The target is an SH3 domain-containing protein from Hyphomicrobiales.

Target sequence: MMKTSPLFAAALLLPLVAGEARATVFAAWQVEGVSWGDTLNVRKYPASHSQKQTAYPNGTVLQMTGRCTRGINLFDIARQPEWRQKQAVRYSWCEVWHDPRRDGGFVTGWVYGKYIAPAD

Starting binder: QKMKITRKSMKKMMKQLMKRFKEAVNDPESGLSPEDIRWYLKAILRYYKRMKRQVEKQEAEEAAEEQ

Modelled complex:
Amino acid sequence: MMKTSPLFAAALLLPLVAGEARATVFAAWQVEGVSWGDTLNVRKYPASHSQKQTAYPNGTVLQMTGRCTRGINLFDIARQPEWRQKQAVRYSWCEVWHDPRRDGGFVTGWVYGKYIAPAD
Amino acid sequence: QKMKITRKSMKKMMKQLMKRFKEAVNDPESGLSPEDIRWYLKAILRYYKRMKRQVEKQEAEEAAEEQ
């Protein structure tokens, strides 16, 4: 019954009681599911042949812009359970903020959605 | 494993986040109710507060390291 009004509404009433809380808004995700010892590439364009800007290991928290390919907007799914959010982006590319030069000059890049999940 | 976030970067990220939220609110296909909008505004505020705490913690640690 709870909503799965998938893009625009989730029922707030019961999830608060059932431990629904997302500790962070849709914008804090993390690298998850790359092979042990491997990293997730962040690329200039949403394509596997696009120039790599850098790469991050599992557990790295990425700040999402909300934009993904295939018509996916993270604001539309943020009220869904985390497993549905993860499933929704699985075959898309999603835009992230990151600091590849480690100088505080954050830039955007794209990661393949299979290897990210909501943080927290 | 969190990247260090500067105050400048936090403001830049928050500005873009609010812009994209505003676009969603104004999209006639979105169908956001006033309740939905209120929920998202609370969620965005929580996200901002968490980032702000992280930035303040980082600045305090950097100040301590320079002593």
């Amino acid at each position: 019954m709870m909503k799965t009004s998938p893009l625009f509404a989730a029922a707030l009433l019961l999830p608060l009681v059932a431990g629904e809380a997302r500790a962070t808004v849709f914008a804090a995700w993390q690298v998850e599911g790359v092979s042990w010892g491997d990293t997730l590439n962040v690329r200039k364009y949403p394509a596997s042949h696009s120039q790599k800007q850098t790469a991050y290991p599992n557990g790295t928290v990425l700040q999402m812009t909300g934009r993904c390919t295939r018509g996916i907007n993270l604001f539309d799914i943020a009220r869904q359970p985390e497993w549905r959010q993860k499933q929704a982006v699985r075959y898309s590319w999603c835009e992230v903020w990151h600091d590849p030069r480690r100088d505080g000059g954050f830039v955007t890049g794209w990661v393949y959605g299979k290897y990210i999940a909501p943080a927290d | 494993q969190k990247m260090k976030i500067t105050r400048k970067s936090m403001k830049k990220m928050m500005k873009q986040l609010m812009k994209r939220f505003k676009e969603a609110v104004n999209d006639p296909e979105s169908g956001l109710s006033p309740e939905d909008i209120r929920w998202y505004l609370k969620a965005i505020l929580r996200y901002y507060k968490r980032m702000k705490r992280q930035v303040e913690k980082q600045e305090a640690e950097e100040a301590a390291e320079e002593q």

All structures and binding effects here, however plausible, are computed predictions and have not been measured.

## Trial 1: R50K

What happens with R50K, in the binder's second helix? Predicted binding is reduced, so R50 stays. Arginine rests against target T24 and forms a salt bridge with target D120. Lysine holds neither contact despite its matching charge, perhaps because it has less reach.

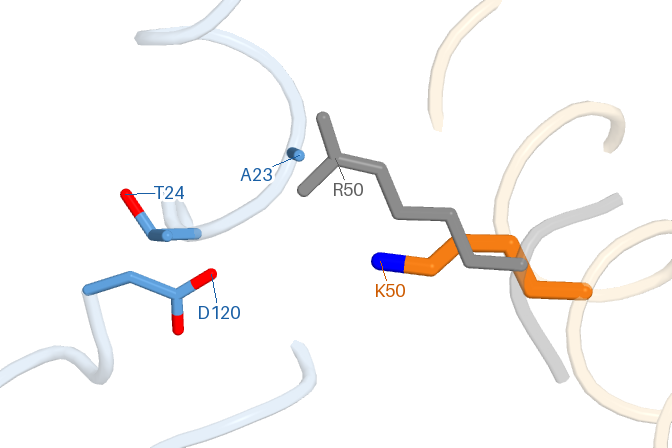
R50K with target A23, T24 and D120, showing the old side chain in gray, the new in orange and target residues in blue. Throughout, dashed lines are the polar contacts of just the one model drawn; the text goes by what most predictions agree on, which may be fewer bonds.

## Trial 2: R20F

How does R20F fare in the first helix? It is predicted to impair binding severely and is dropped. Arginine lies against target R67 and F75 and pairs with target E95. The variant cannot be placed reliably, but a wholly nonpolar side chain may suit this partly charged patch poorly.

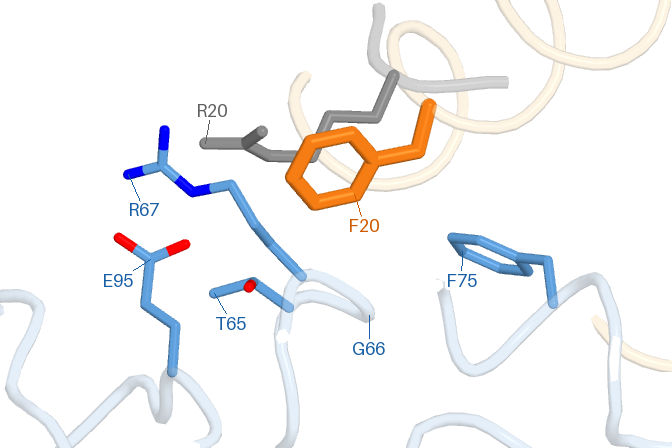
R20F with target R67, F75 and E95.

## Trial 3: A24S

What does A24S do in the same helix? The change is predicted to improve binding and is kept. Alanine makes no lasting contact, whereas serine hydrogen-bonds to target N73. The benefit probably comes from adding a polar group with very little bulk.

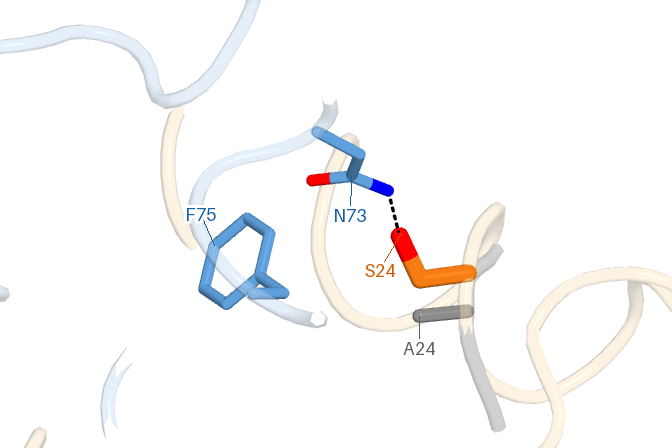
A24S with target N73 and F75.

## Trial 4: D27N

What follows from D27N, in the loop between the helices? Predicted binding is improved, and N27 joins S24 in the best design so far. Aspartate has no steady partner, but neutral asparagine hydrogen-bonds to target D76, plausibly because the two no longer repel.

The binder also shifts, which may contribute. Its first three residues lose contacts with target V61 and Y56, while its K4 meets target D103 and G104 and its T6 forms a backbone hydrogen bond with that glycine.

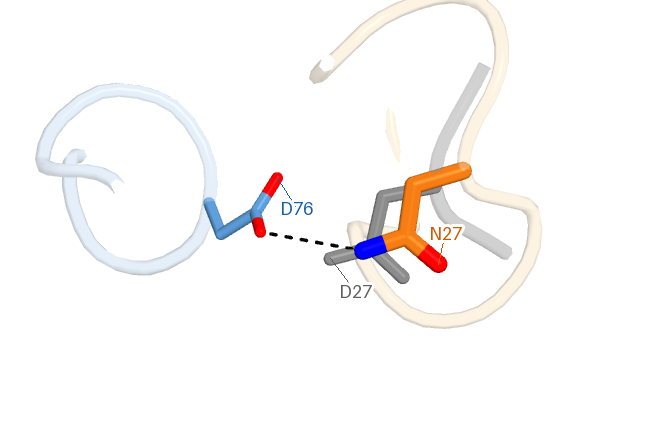
D27N with target D76, the old binder overlaid on the new pose.

## Trial 5: S30D

How about S30D, in the same loop? It is predicted to impair binding, so S30 remains. Serine touches target D76, and aspartate loses that contact, possibly through charge repulsion. The binder moves, giving up the hold of K4 and T6 on target D103 and G104, although its M3 and K12 gain contacts.

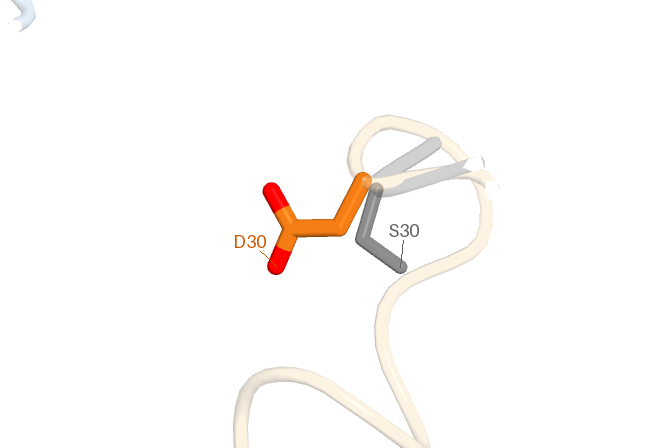
S30D, with the old binder overlaid on the new pose.

## Trial 6: Q16W

What is the effect of Q16W in the first helix? Predicted binding is reduced, and the change is discarded. Glutamine sits against target W97, and tryptophan reaches target T65 as well. However, the binder shifts and its N27 loses the hydrogen bond to target D76, suggesting that the larger ring fits at a cost elsewhere.

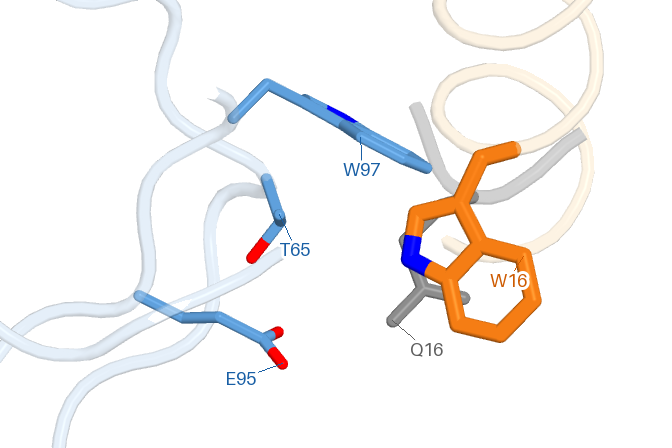
Q16W with target T65, E95 and W97.

## Trial 7: I5T

Where does I5T, in the binder's opening loop, lead? Predicted binding is greatly reduced, so I5 stays. Isoleucine leans on target F106. No dependable arrangement emerges with threonine, which is smaller and more polar and probably covers that aromatic ring less well.

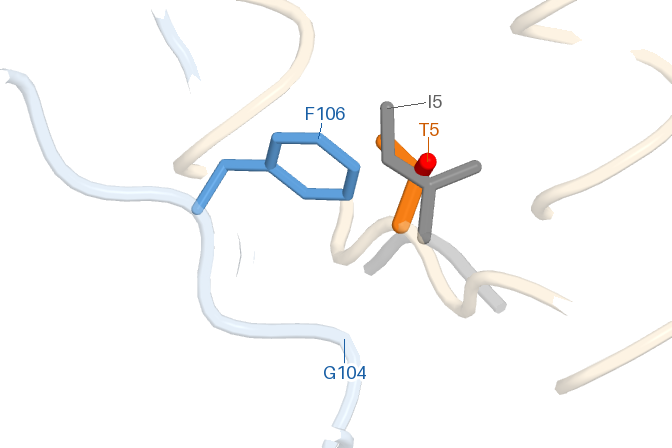
I5T with target G104 and F106.

## Trial 8: L17E

What comes of L17E in the first helix? The change is predicted to impair binding sharply and is not kept. Leucine nestles against target F26 and F75. The variant's placement is uncertain, but burying a charge against two nonpolar rings would likely be costly.

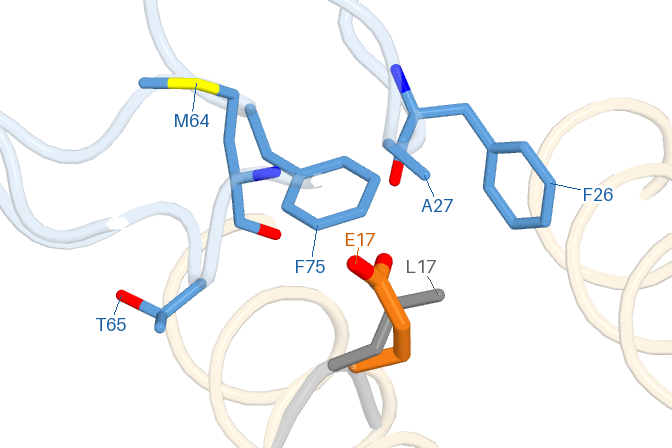
L17E with target F26, T65 and F75.

## Trial 9: F21L

How does the first helix take F21L? Predicted binding is reduced, leaving F21 in place. Both side chains touch target F75, so the contacts alone do not explain the difference. The broader aromatic surface may simply fit better.

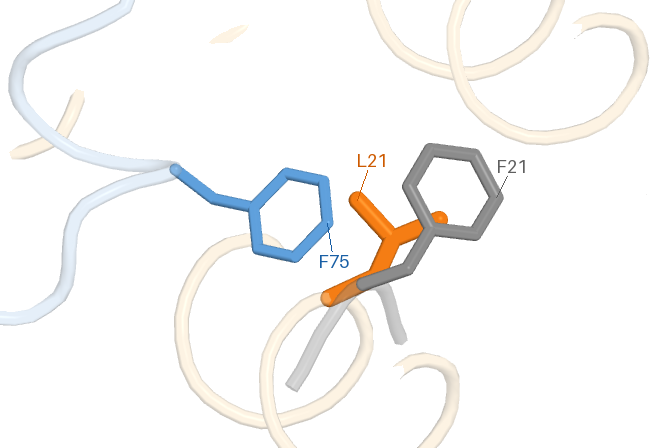
F21L with target F75.

## Trial 10: W39A

What does W39A do in the second helix? It is predicted to improve binding and is carried forward with S24 and N27. Tryptophan only grazes target T24, alanine has no steady contact, and binder S30 loses touch with target D76. No new contact accounts for the gain.

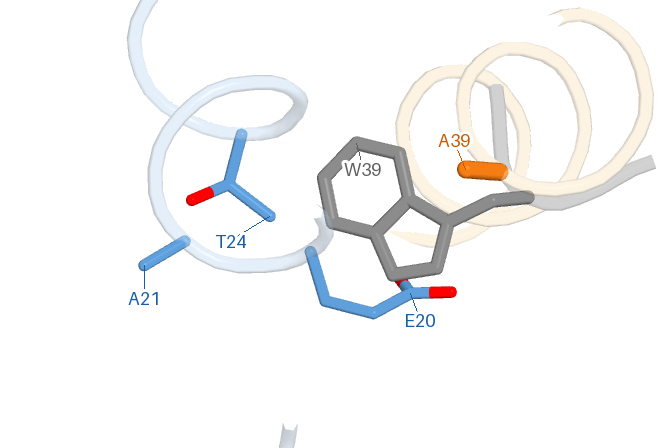
W39A with target E20, A21 and T24.

## Trial 11: E35K

What happens when E35K reverses a charge in that helix? Predicted binding is essentially unchanged, and the best design so far keeps E35. Neither side chain engages the target consistently, which probably explains why the charge matters little.

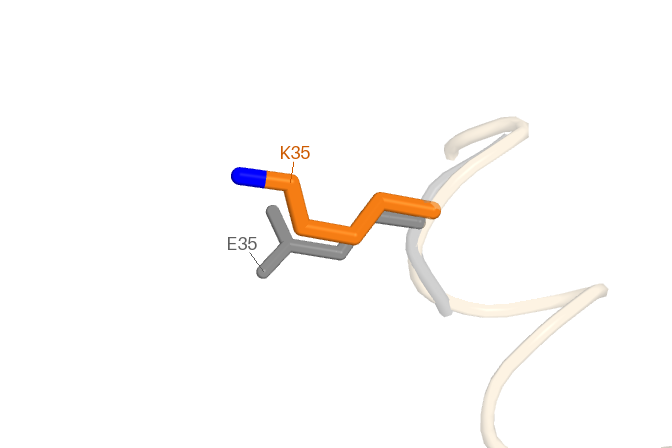
E35K, with the old binder overlaid on the new pose.

## Trial 12: M13L

How does M13L fare in the first helix? Predicted binding is much reduced, so M13 is retained. Methionine fits against target Q63, W97 and F106 at once. The leucine variant has no trustworthy placement, perhaps because a branched side chain cannot follow methionine's slender, flexible path.

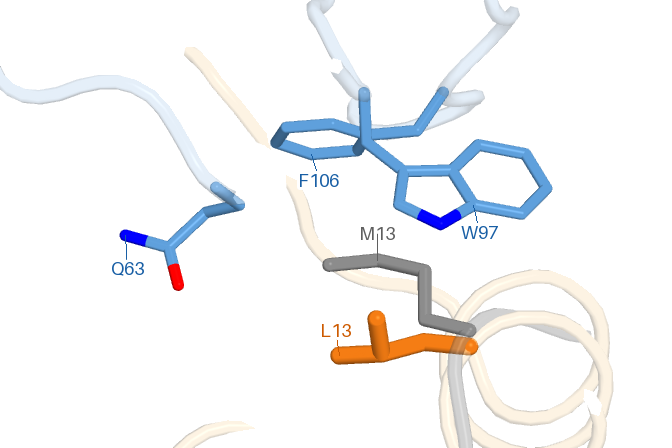
M13L with target Q63, W97 and F106.

## Trial 13: R20Y

What about R20Y in the first helix? Predicted binding is about the same, and R20 stays. Like arginine, tyrosine contacts target G66, R67 and F75, with a backbone hydrogen bond to target N73. It also replaces the close approach of like charges with a hydrogen bond to target R67, while binder Q16 gains contacts with target T65 and E95.

A positive charge therefore seems unnecessary here. The contrast with phenylalanine, though tried in an earlier design, suggests that a polar tip matters.

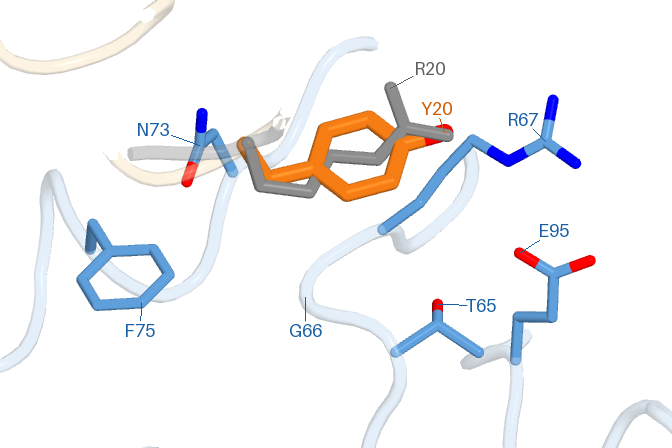
R20Y with target G66, R67, N73 and F75.

## Trial 14: Y47L

What results from Y47L in the second helix? It leaves predicted binding roughly unchanged and is not adopted. Tyrosine rests on target A27 and hydrogen-bonds to target Q63, whereas leucine merely brushes the alanine. Those contacts apparently contribute little overall.

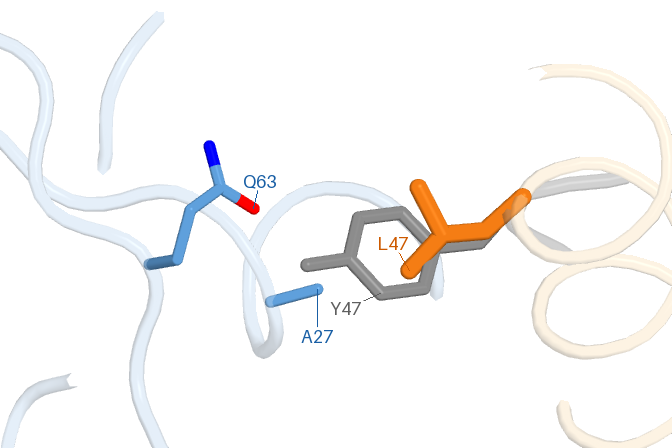
Y47L with target A27 and Q63.

## Trial 15: S24N

How does the design respond to S24N in the first helix? The change is predicted to impair binding heavily, so S24 remains. In the best design so far, serine touches target F75 and hydrogen-bonds to target D76. Asparagine keeps the ring contact but bonds to target N73 instead.

Binder R20 meanwhile loses its contacts with target G66, N73 and F75. The extra bulk may displace this neighbour, outweighing its new salt bridge with target E95 and added contacts from binder Q16.

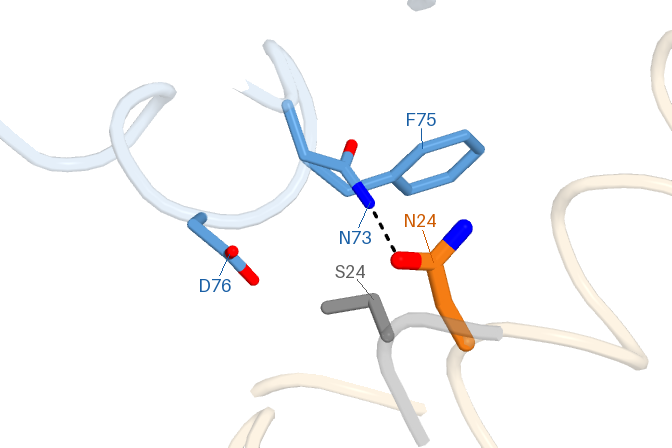
S24N with target N73, F75 and D76.

## Trial 16: D36N

What does D36N do in the second helix? Predicted binding is largely unaffected, and D36 is retained. Both side chains lie against target R79, but only aspartate forms a salt bridge, so that pairing seems to add little.

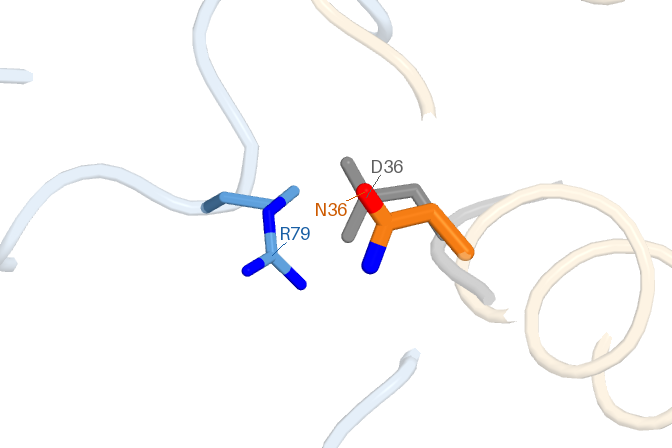
D36N with target R79.

## The resulting design

Which design comes out best overall? It carries A24S, D27N and W39A, and its predicted binding is greatly improved over the start, with a confidently modelled interface.

Final binder: QKMKITRKSMKKMMKQLMKRFKESVNNPESGLSPEDIRAYLKAILRYYKRMKRQVEKQEAEEAAEEQ

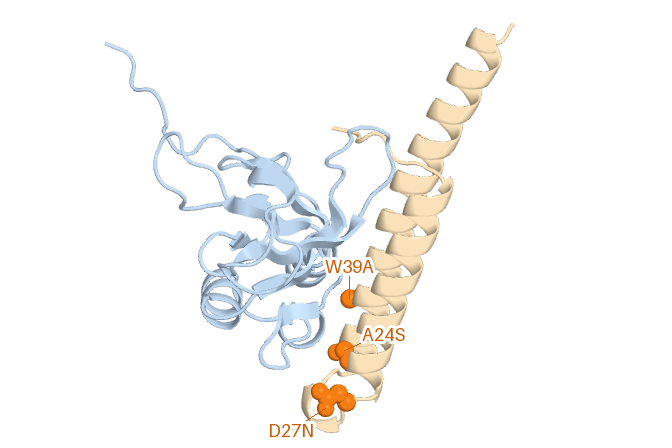
The final complex, with the target in pale blue, the binder in pale orange and side chains that differ from the start as orange spheres.

What does this target want from a binder? The predictions favor well-fitted nonpolar side chains on its aromatic residues: binder I5 on target F106, flexible binder M13 against target W97 and F106, binder L17 on target F26 and F75, and aromatic binder F21 on target F75.

Around this core, they favor a long side chain with a polar tip at binder position 20, a small serine at 24 and neutral loop residues at 27 and 30, near target D76. Alanine is preferred to tryptophan at 39, and arginine to lysine at 50, while 35, 36 and 47 tolerate the changes tried.

The predictions argue against polar or charged replacements at binder positions 5 and 17, leucine at 13 or 21, extra bulk at 16 or 24, and negative charge near target D76.